Scientist: An arginine on a loop of our target, outer membrane lipoprotein omp10, sits among aspartates from the antibody's CDR-H3.

The target is: MTIARKILSAGAAGALATMLAACTTGGSDGPPISSQARGVEGSWLNAEGKAVSTLNGGVFTTVSAETGEKFADGSYTKTGATSVEINGTSLIRQQPIAFNCLLVSINQLNCTSSAGQNFVLTRRS

The starting Fv is: VH: EVQLVESGGGLVQPGGSLRLSCAASGFTFRYSYMHWVRQAPGKGLEWVGWIDPNSDSTNYADSVKGRFTISADTSKNTAYLQMNSLRAEDTAVYYCARQPYYDPFFSDDPEPMAYWGQGTLVTVSS VL: DIQMTQSPSSLSASVGDRVTITCRASQDIDDDLAWYQQKPGKAPKLLIYSADNLGSGVPSRFSGSGSGTDFTLTISSLQPEDFATYYCQQDSGGTVTFGQGTKVEIK

Colleague: That is R93. Numbering runs sequentially along each chain, and residues without VH or VL belong to the target. Every structure and binding outcome here is a model's output, not a measurement.

Scientist: VH T28, in CDR-H1, rests against E69. Does VH T28R do anything to binding?

Colleague: Yes, it is predicted to weaken it. The arginine lies against Q94 instead of pairing with E69. The pose shifts and VH R98 loses its hydrogen bond to the I92 backbone, so the longer side chain may fit poorly.

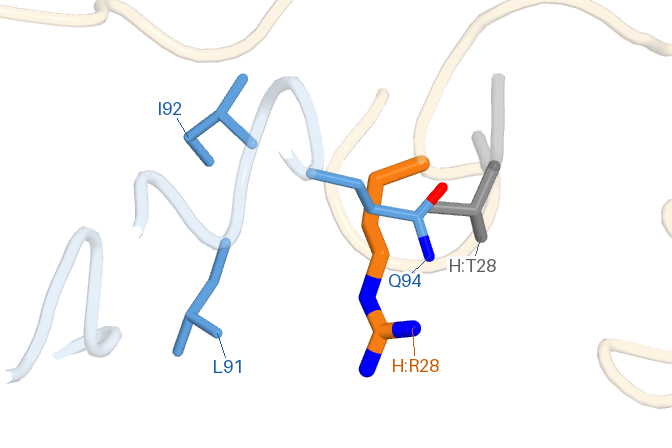
VH T28R near L91, I92 and Q94, with the old side chain gray, the new one orange and target residues blue. Dashes in these pictures mark polar contacts in a single prediction; a bond that most other predictions lack is treated as absent in the text.

Scientist: VH Y102, in CDR-H3, hydrogen-bonds to E48 and contacts K50 and F71. What does VH Y102L do to the complex?

Colleague: It greatly weakens predicted binding, leaving no reliable pose. Leucine lacks both the ring and the hydroxyl, and either could matter.

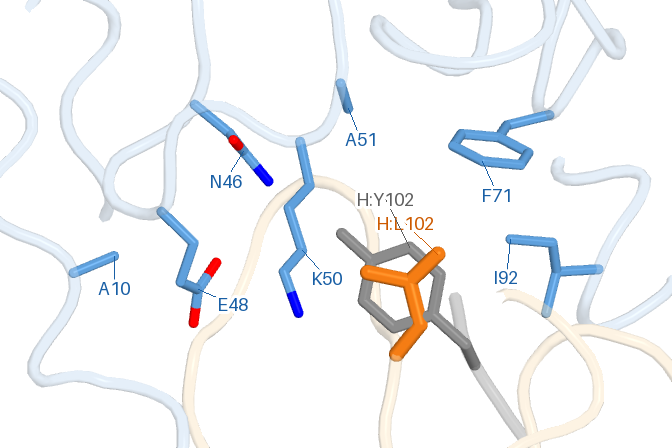
VH Y102L with E48, K50 and F71.

Scientist: In CDR-H3, VH Q99 has no steady contact, while VH F106 lies against R93 and I97. Which way does VH Q99F/F106Y move binding?

Colleague: Sharply downward in the prediction, with no dependable pose. This pairing alone cannot tell us which mutation is responsible.

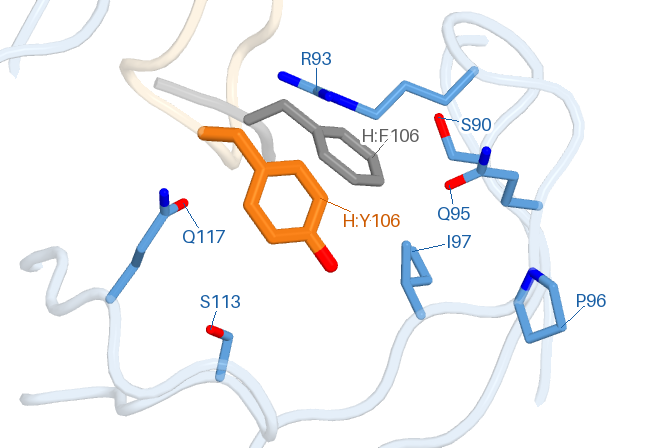
VH F106Y with R93 and I97.

Scientist: VH Y33, in CDR-H1, touches I7, and framework VL Y49 has no lasting contact. Would VH Y33M with VL Y49R be a step backward?

Colleague: More like standing still, computationally. Methionine meets I3 and I7, while the arginine finds no partner. A greasy side chain seems sufficient beside these isoleucines.

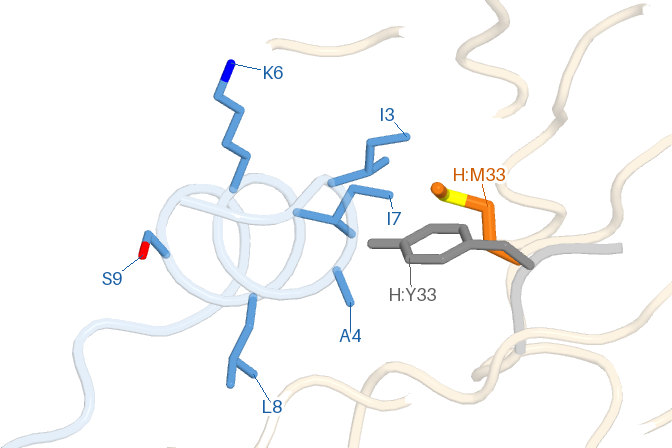
VH Y33M with I3 and I7.

Scientist: Starting again from VH Y33 on I7 and VH F106 on R93 and I97, does VH Y33L/F106Y affect binding?

Colleague: Not really, it is predicted to be neutral. Leucine also reaches I3 and I7, and tyrosine keeps the phenylalanine's partners. That makes VH Q99F the likelier cause of the earlier collapse.

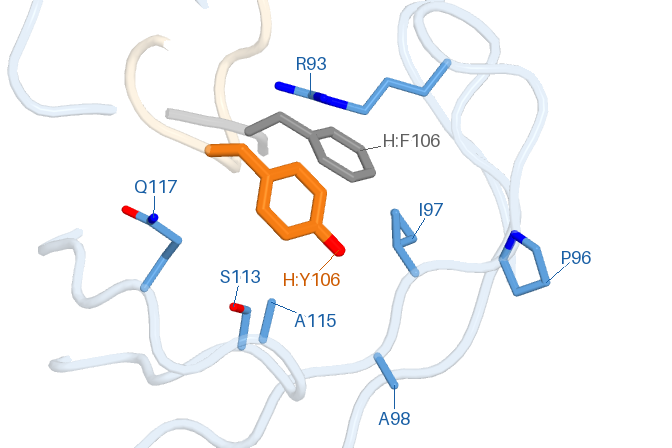
VH F106Y with R93 and I97.

Scientist: VH Y31, in CDR-H1, hydrogen-bonds to S64 and leans on F71; VL G93, in CDR-L3, has no steady partner. What does VH Y31F with VL G93L do?

Colleague: It weakens modelled binding. The pose shifts, with phenylalanine against E69, F71, L91 and I92, and the leucine making no contact. Losing the bond to S64 may hurt, but so might replacing a flexible glycine.

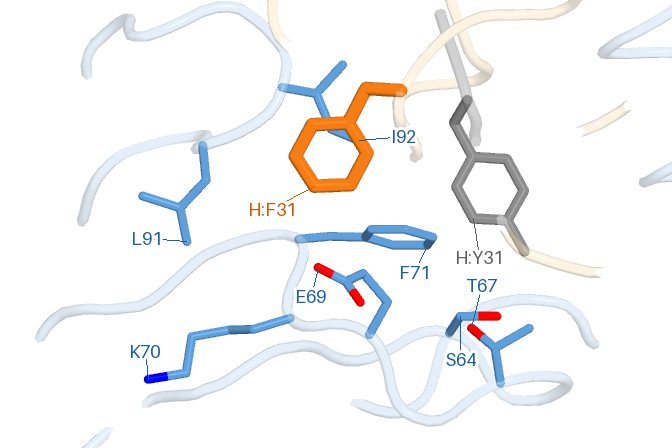
VH Y31F with S64, E69, F71, L91 and I92.

Scientist: VL S56, in CDR-L2, hydrogen-bonds to Q95. Which direction does binding take with VL S56T?

Colleague: No real change is predicted. Threonine keeps a hydroxyl and the same bond, which probably explains it.

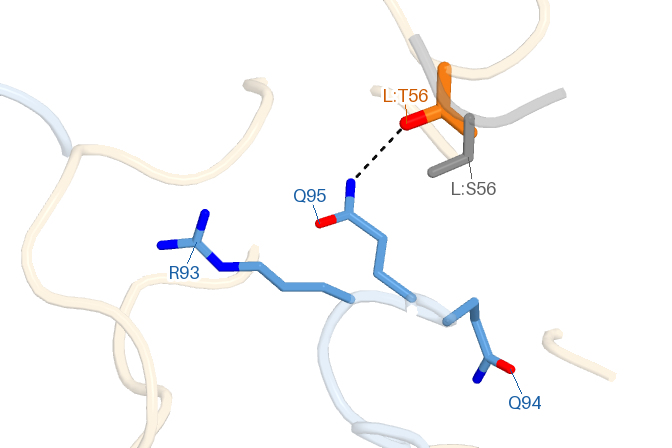
VL S56T with Q95.

Scientist: VH N54, in CDR-H2, has no steady contact, and VL S56 still bonds to Q95. Would VH N54L with VL S56F set us back?

Colleague: No, it is a predicted step forward and becomes the parent sequence. Phenylalanine lies against Q95, the leucine stays unengaged, and the pose shifts, costing VH D109 its salt bridge to R5. A ring may cover this surface better than a small hydroxyl side chain, though neither mutation is isolated.

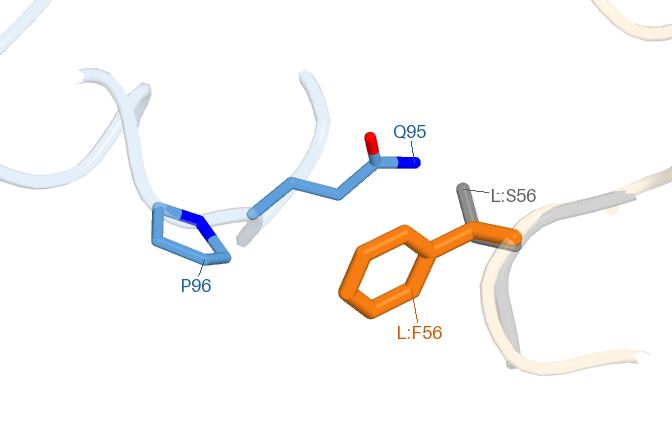
VL S56F with Q95 and P96, the old binder overlaid on the new pose.

Scientist: In CDR-H3, VH F105 nestles among F60, T62, A72, I97 and F99, while VH E111 grazes R93 and Q95. Does VH F105E/E111R change binding?

Colleague: Yes, predicted binding falls steeply and no credible pose emerges. Burying a carboxylate in that largely hydrophobic pocket should be costly, and an arginine near R93 could add repulsion.

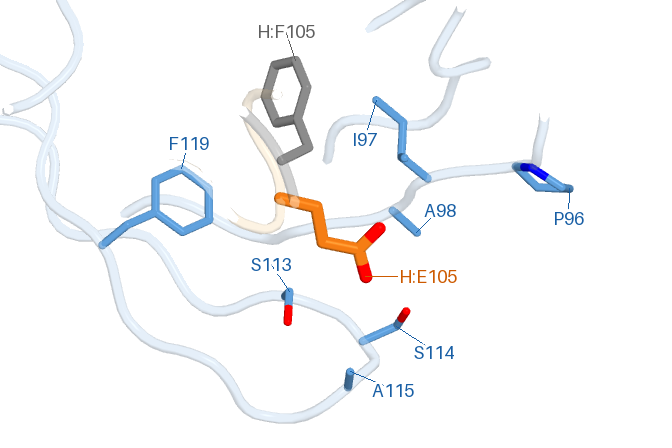
VH F105E with I97 and F119.

Scientist: VH P53, in CDR-H2, has no steady contact. In CDR-H3, VH Y101 brushes R5, VH S107 hydrogen-bonds to Q117, and VH P110 skims A4 and R93. What does VH P53T/Y101I/S107P/P110N do to the complex?

Colleague: It strengthens predicted binding, giving a new parent sequence. The asparagine meets T2 and R5; the other new residues lack steady contacts. Elsewhere, VH T28 gains a backbone hydrogen bond with L91, and VH D103 pairs with R93 as VH D108 lets go. Moving the prolines may reshape CDR-H3, but no single mutation can take credit.

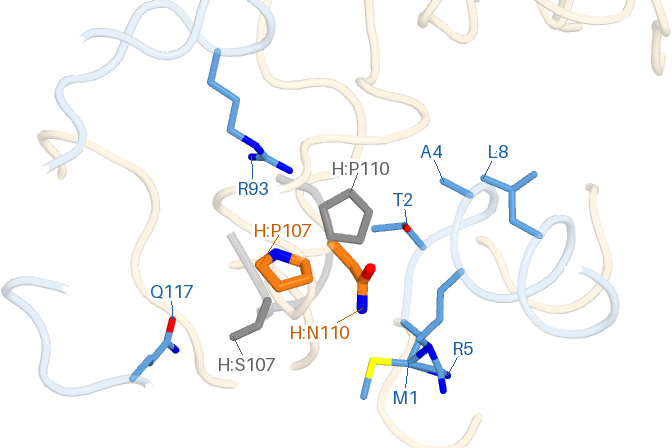
VH P110N and VH S107P with T2, R5, R93 and Q117.

Scientist: VH D103 bonds to S90, touches I92 and pairs with R93. VH P104 contacts A51 and F71, VH Y115 bonds to the R93 backbone, and VL D91 touches T2. Where does binding go with VH D103I/P104F/Y115Q plus VL D91Y?

Colleague: Far downward, by prediction, without a trustworthy pose. Isoleucine cannot supply the aspartate's polar bonds and phenylalanine may crowd the proline's niche, but the causes cannot be separated.

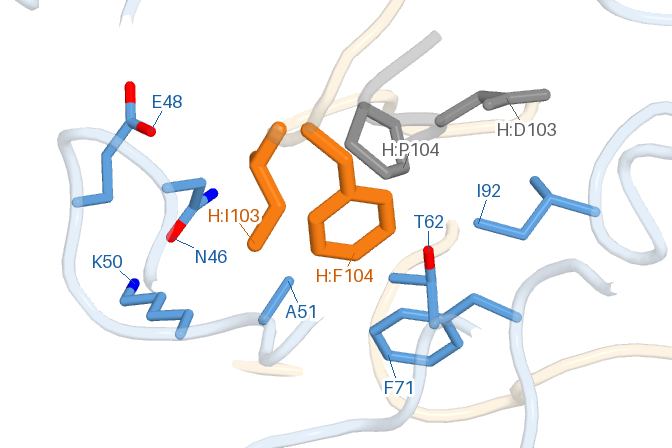
VH P104F and VH D103I with A51, F71 and I92.

Scientist: VH S55, in CDR-H2, has no lasting contact. Would VH S55D be a step backward?

Colleague: No, predicted binding stays about level. The aspartate has no partner either, and losing VH R30's salt bridge to E69 carries no evident cost.

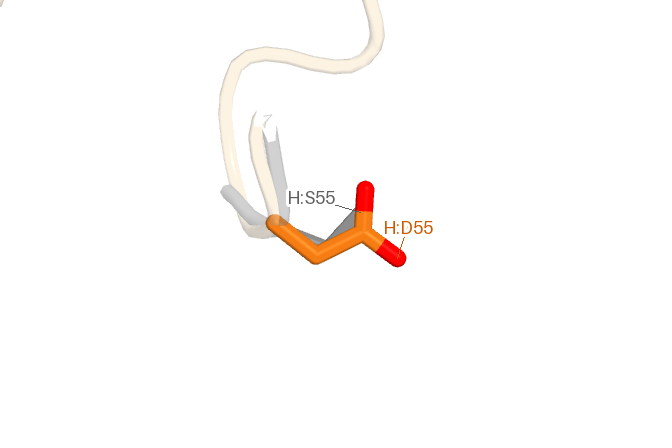
VH S55D, with no target residue close enough to draw.

Scientist: VH Y102 now hydrogen-bonds to N46 and E48 while touching K50 and F71, and VH F106 contacts R93 and I97. Does VH Y102M/F106H alter binding?

Colleague: Yes, it is predicted to weaken it greatly. Methionine retains K50 and F71 but loses the hydrogen bonds; histidine retains R93 but loses I97. Together with VH Y102L, this suggests greasy bulk cannot replace that tyrosine, though histidine may share the blame.

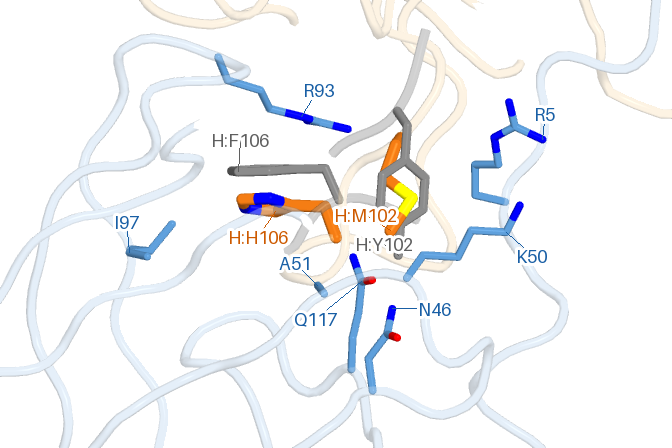
VH Y102M and VH F106H with N46, K50, R93 and I97.

Scientist: VL D30, in CDR-L1, has no steady partner. What does VL D30Y do to binding strength?

Colleague: Nothing notable in the prediction. The tyrosine finds no partner either, presumably being too far from the target.

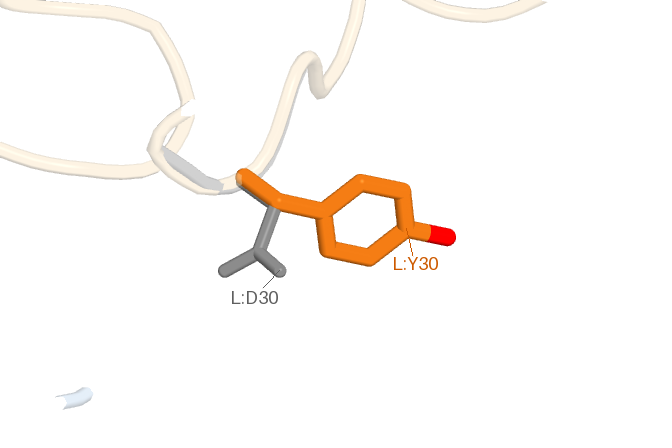
VL D30Y, the old binder overlaid on the new pose, with no target residue close enough to draw.

Scientist: VH F27, in CDR-H1, only grazes L91 and I92. Which way does VH F27L send binding?

Colleague: Upward, as modelled, and it becomes the parent sequence. Leucine just brushes L91 and Q94. VH Y31 gains contact with E69, while the salt bridges from VH R30 to E69 and VH D103 to R93 disappear. These contacts don't explain the gain; perhaps the loop settles differently.

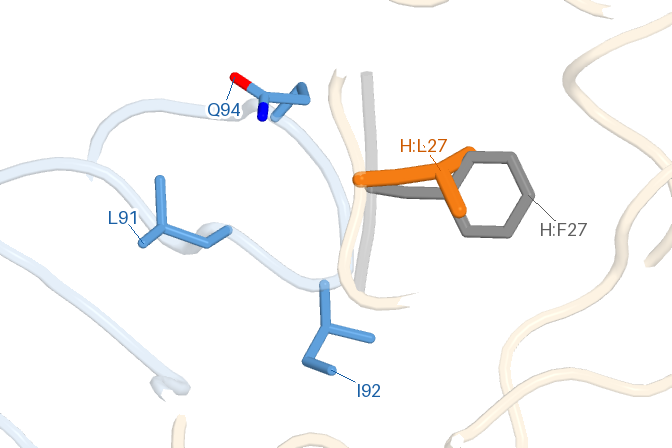
VH F27L with L91, I92 and Q94.

Scientist: VH Q99 brushes M1, VH I101 has a backbone hydrogen bond to R5, VH F105 fills its pocket, and VH N110 now lacks steady contact. Would VH Q99Y/I101T/F105W/N110K be a step backward?

Colleague: Yes, predicted binding worsens. Tryptophan keeps F60, I97 and F99, reaches F119 and L121, and hydrogen-bonds to T62, but leaves A72. The other new residues make no steady contact. The larger ring may sit less well, or an aromatic at VH 99 may again be unwelcome.

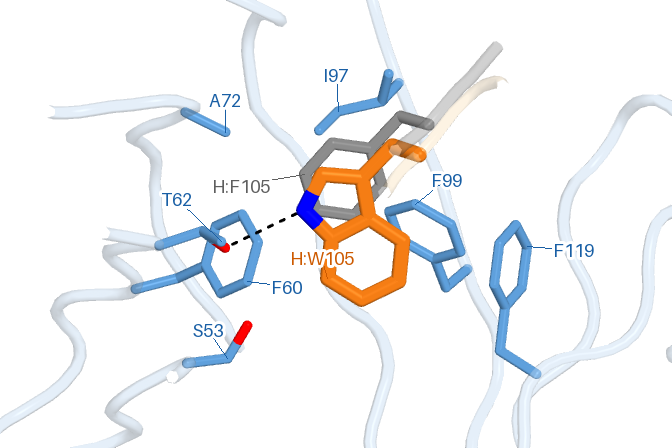
VH F105W with F60, T62, A72, I97, F99 and F119.

Scientist: Which design comes out best overall?

Colleague: The one carrying VH F27L/P53T/N54L/Y101I/S107P/P110N and VL S56F. It is predicted to bind far better than the start, with a confidently modelled interface.

Its sequence is: VH: EVQLVESGGGLVQPGGSLRLSCAASGLTFRYSYMHWVRQAPGKGLEWVGWIDTLSDSTNYADSVKGRFTISADTSKNTAYLQMNSLRAEDTAVYYCARQPIYDPFFPDDNEPMAYWGQGTLVTVSS VL: DIQMTQSPSSLSASVGDRVTITCRASQDIDDDLAWYQQKPGKAPKLLIYSADNLGFGVPSRFSGSGSGTDFTLTISSLQPEDFATYYCQQDSGGTVTFGQGTKVEIK

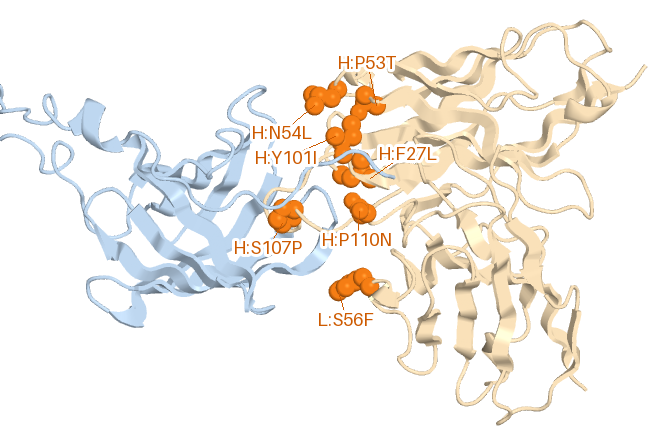
The final complex, with the target pale blue, the binder pale orange and side chains that differ from the start as orange spheres.

Scientist: So what does this target want from a binder?

Colleague: The predictions favor a CDR-H3 with phenylalanine at VH 105 in the pocket around F60, I97 and F99, tyrosine at VH 102 bonding to N46 and E48, and phenylalanine or tyrosine at VH 106 against R93 and I97. They favor keeping VH D103 beside S90, the compact VH P104 against A51 and F71, and VH Y115 on the R93 backbone. Acidic side chains suit R93, which finally pairs with VH D109 and VH E111.

Around that core, they favor leucine at VH 27, threonine at VH 28, VH Y31 bonding to S64 and T67, and possibly a ring at VL 56 over Q95 and P96. VH 33, VH 55 and VL 30 look tolerant. They argue against arginine at VH 28 and aliphatic replacements at VH 102 and, less certainly because other mutations came along, against charge in the hydrophobic pocket and aromatics at VH 99.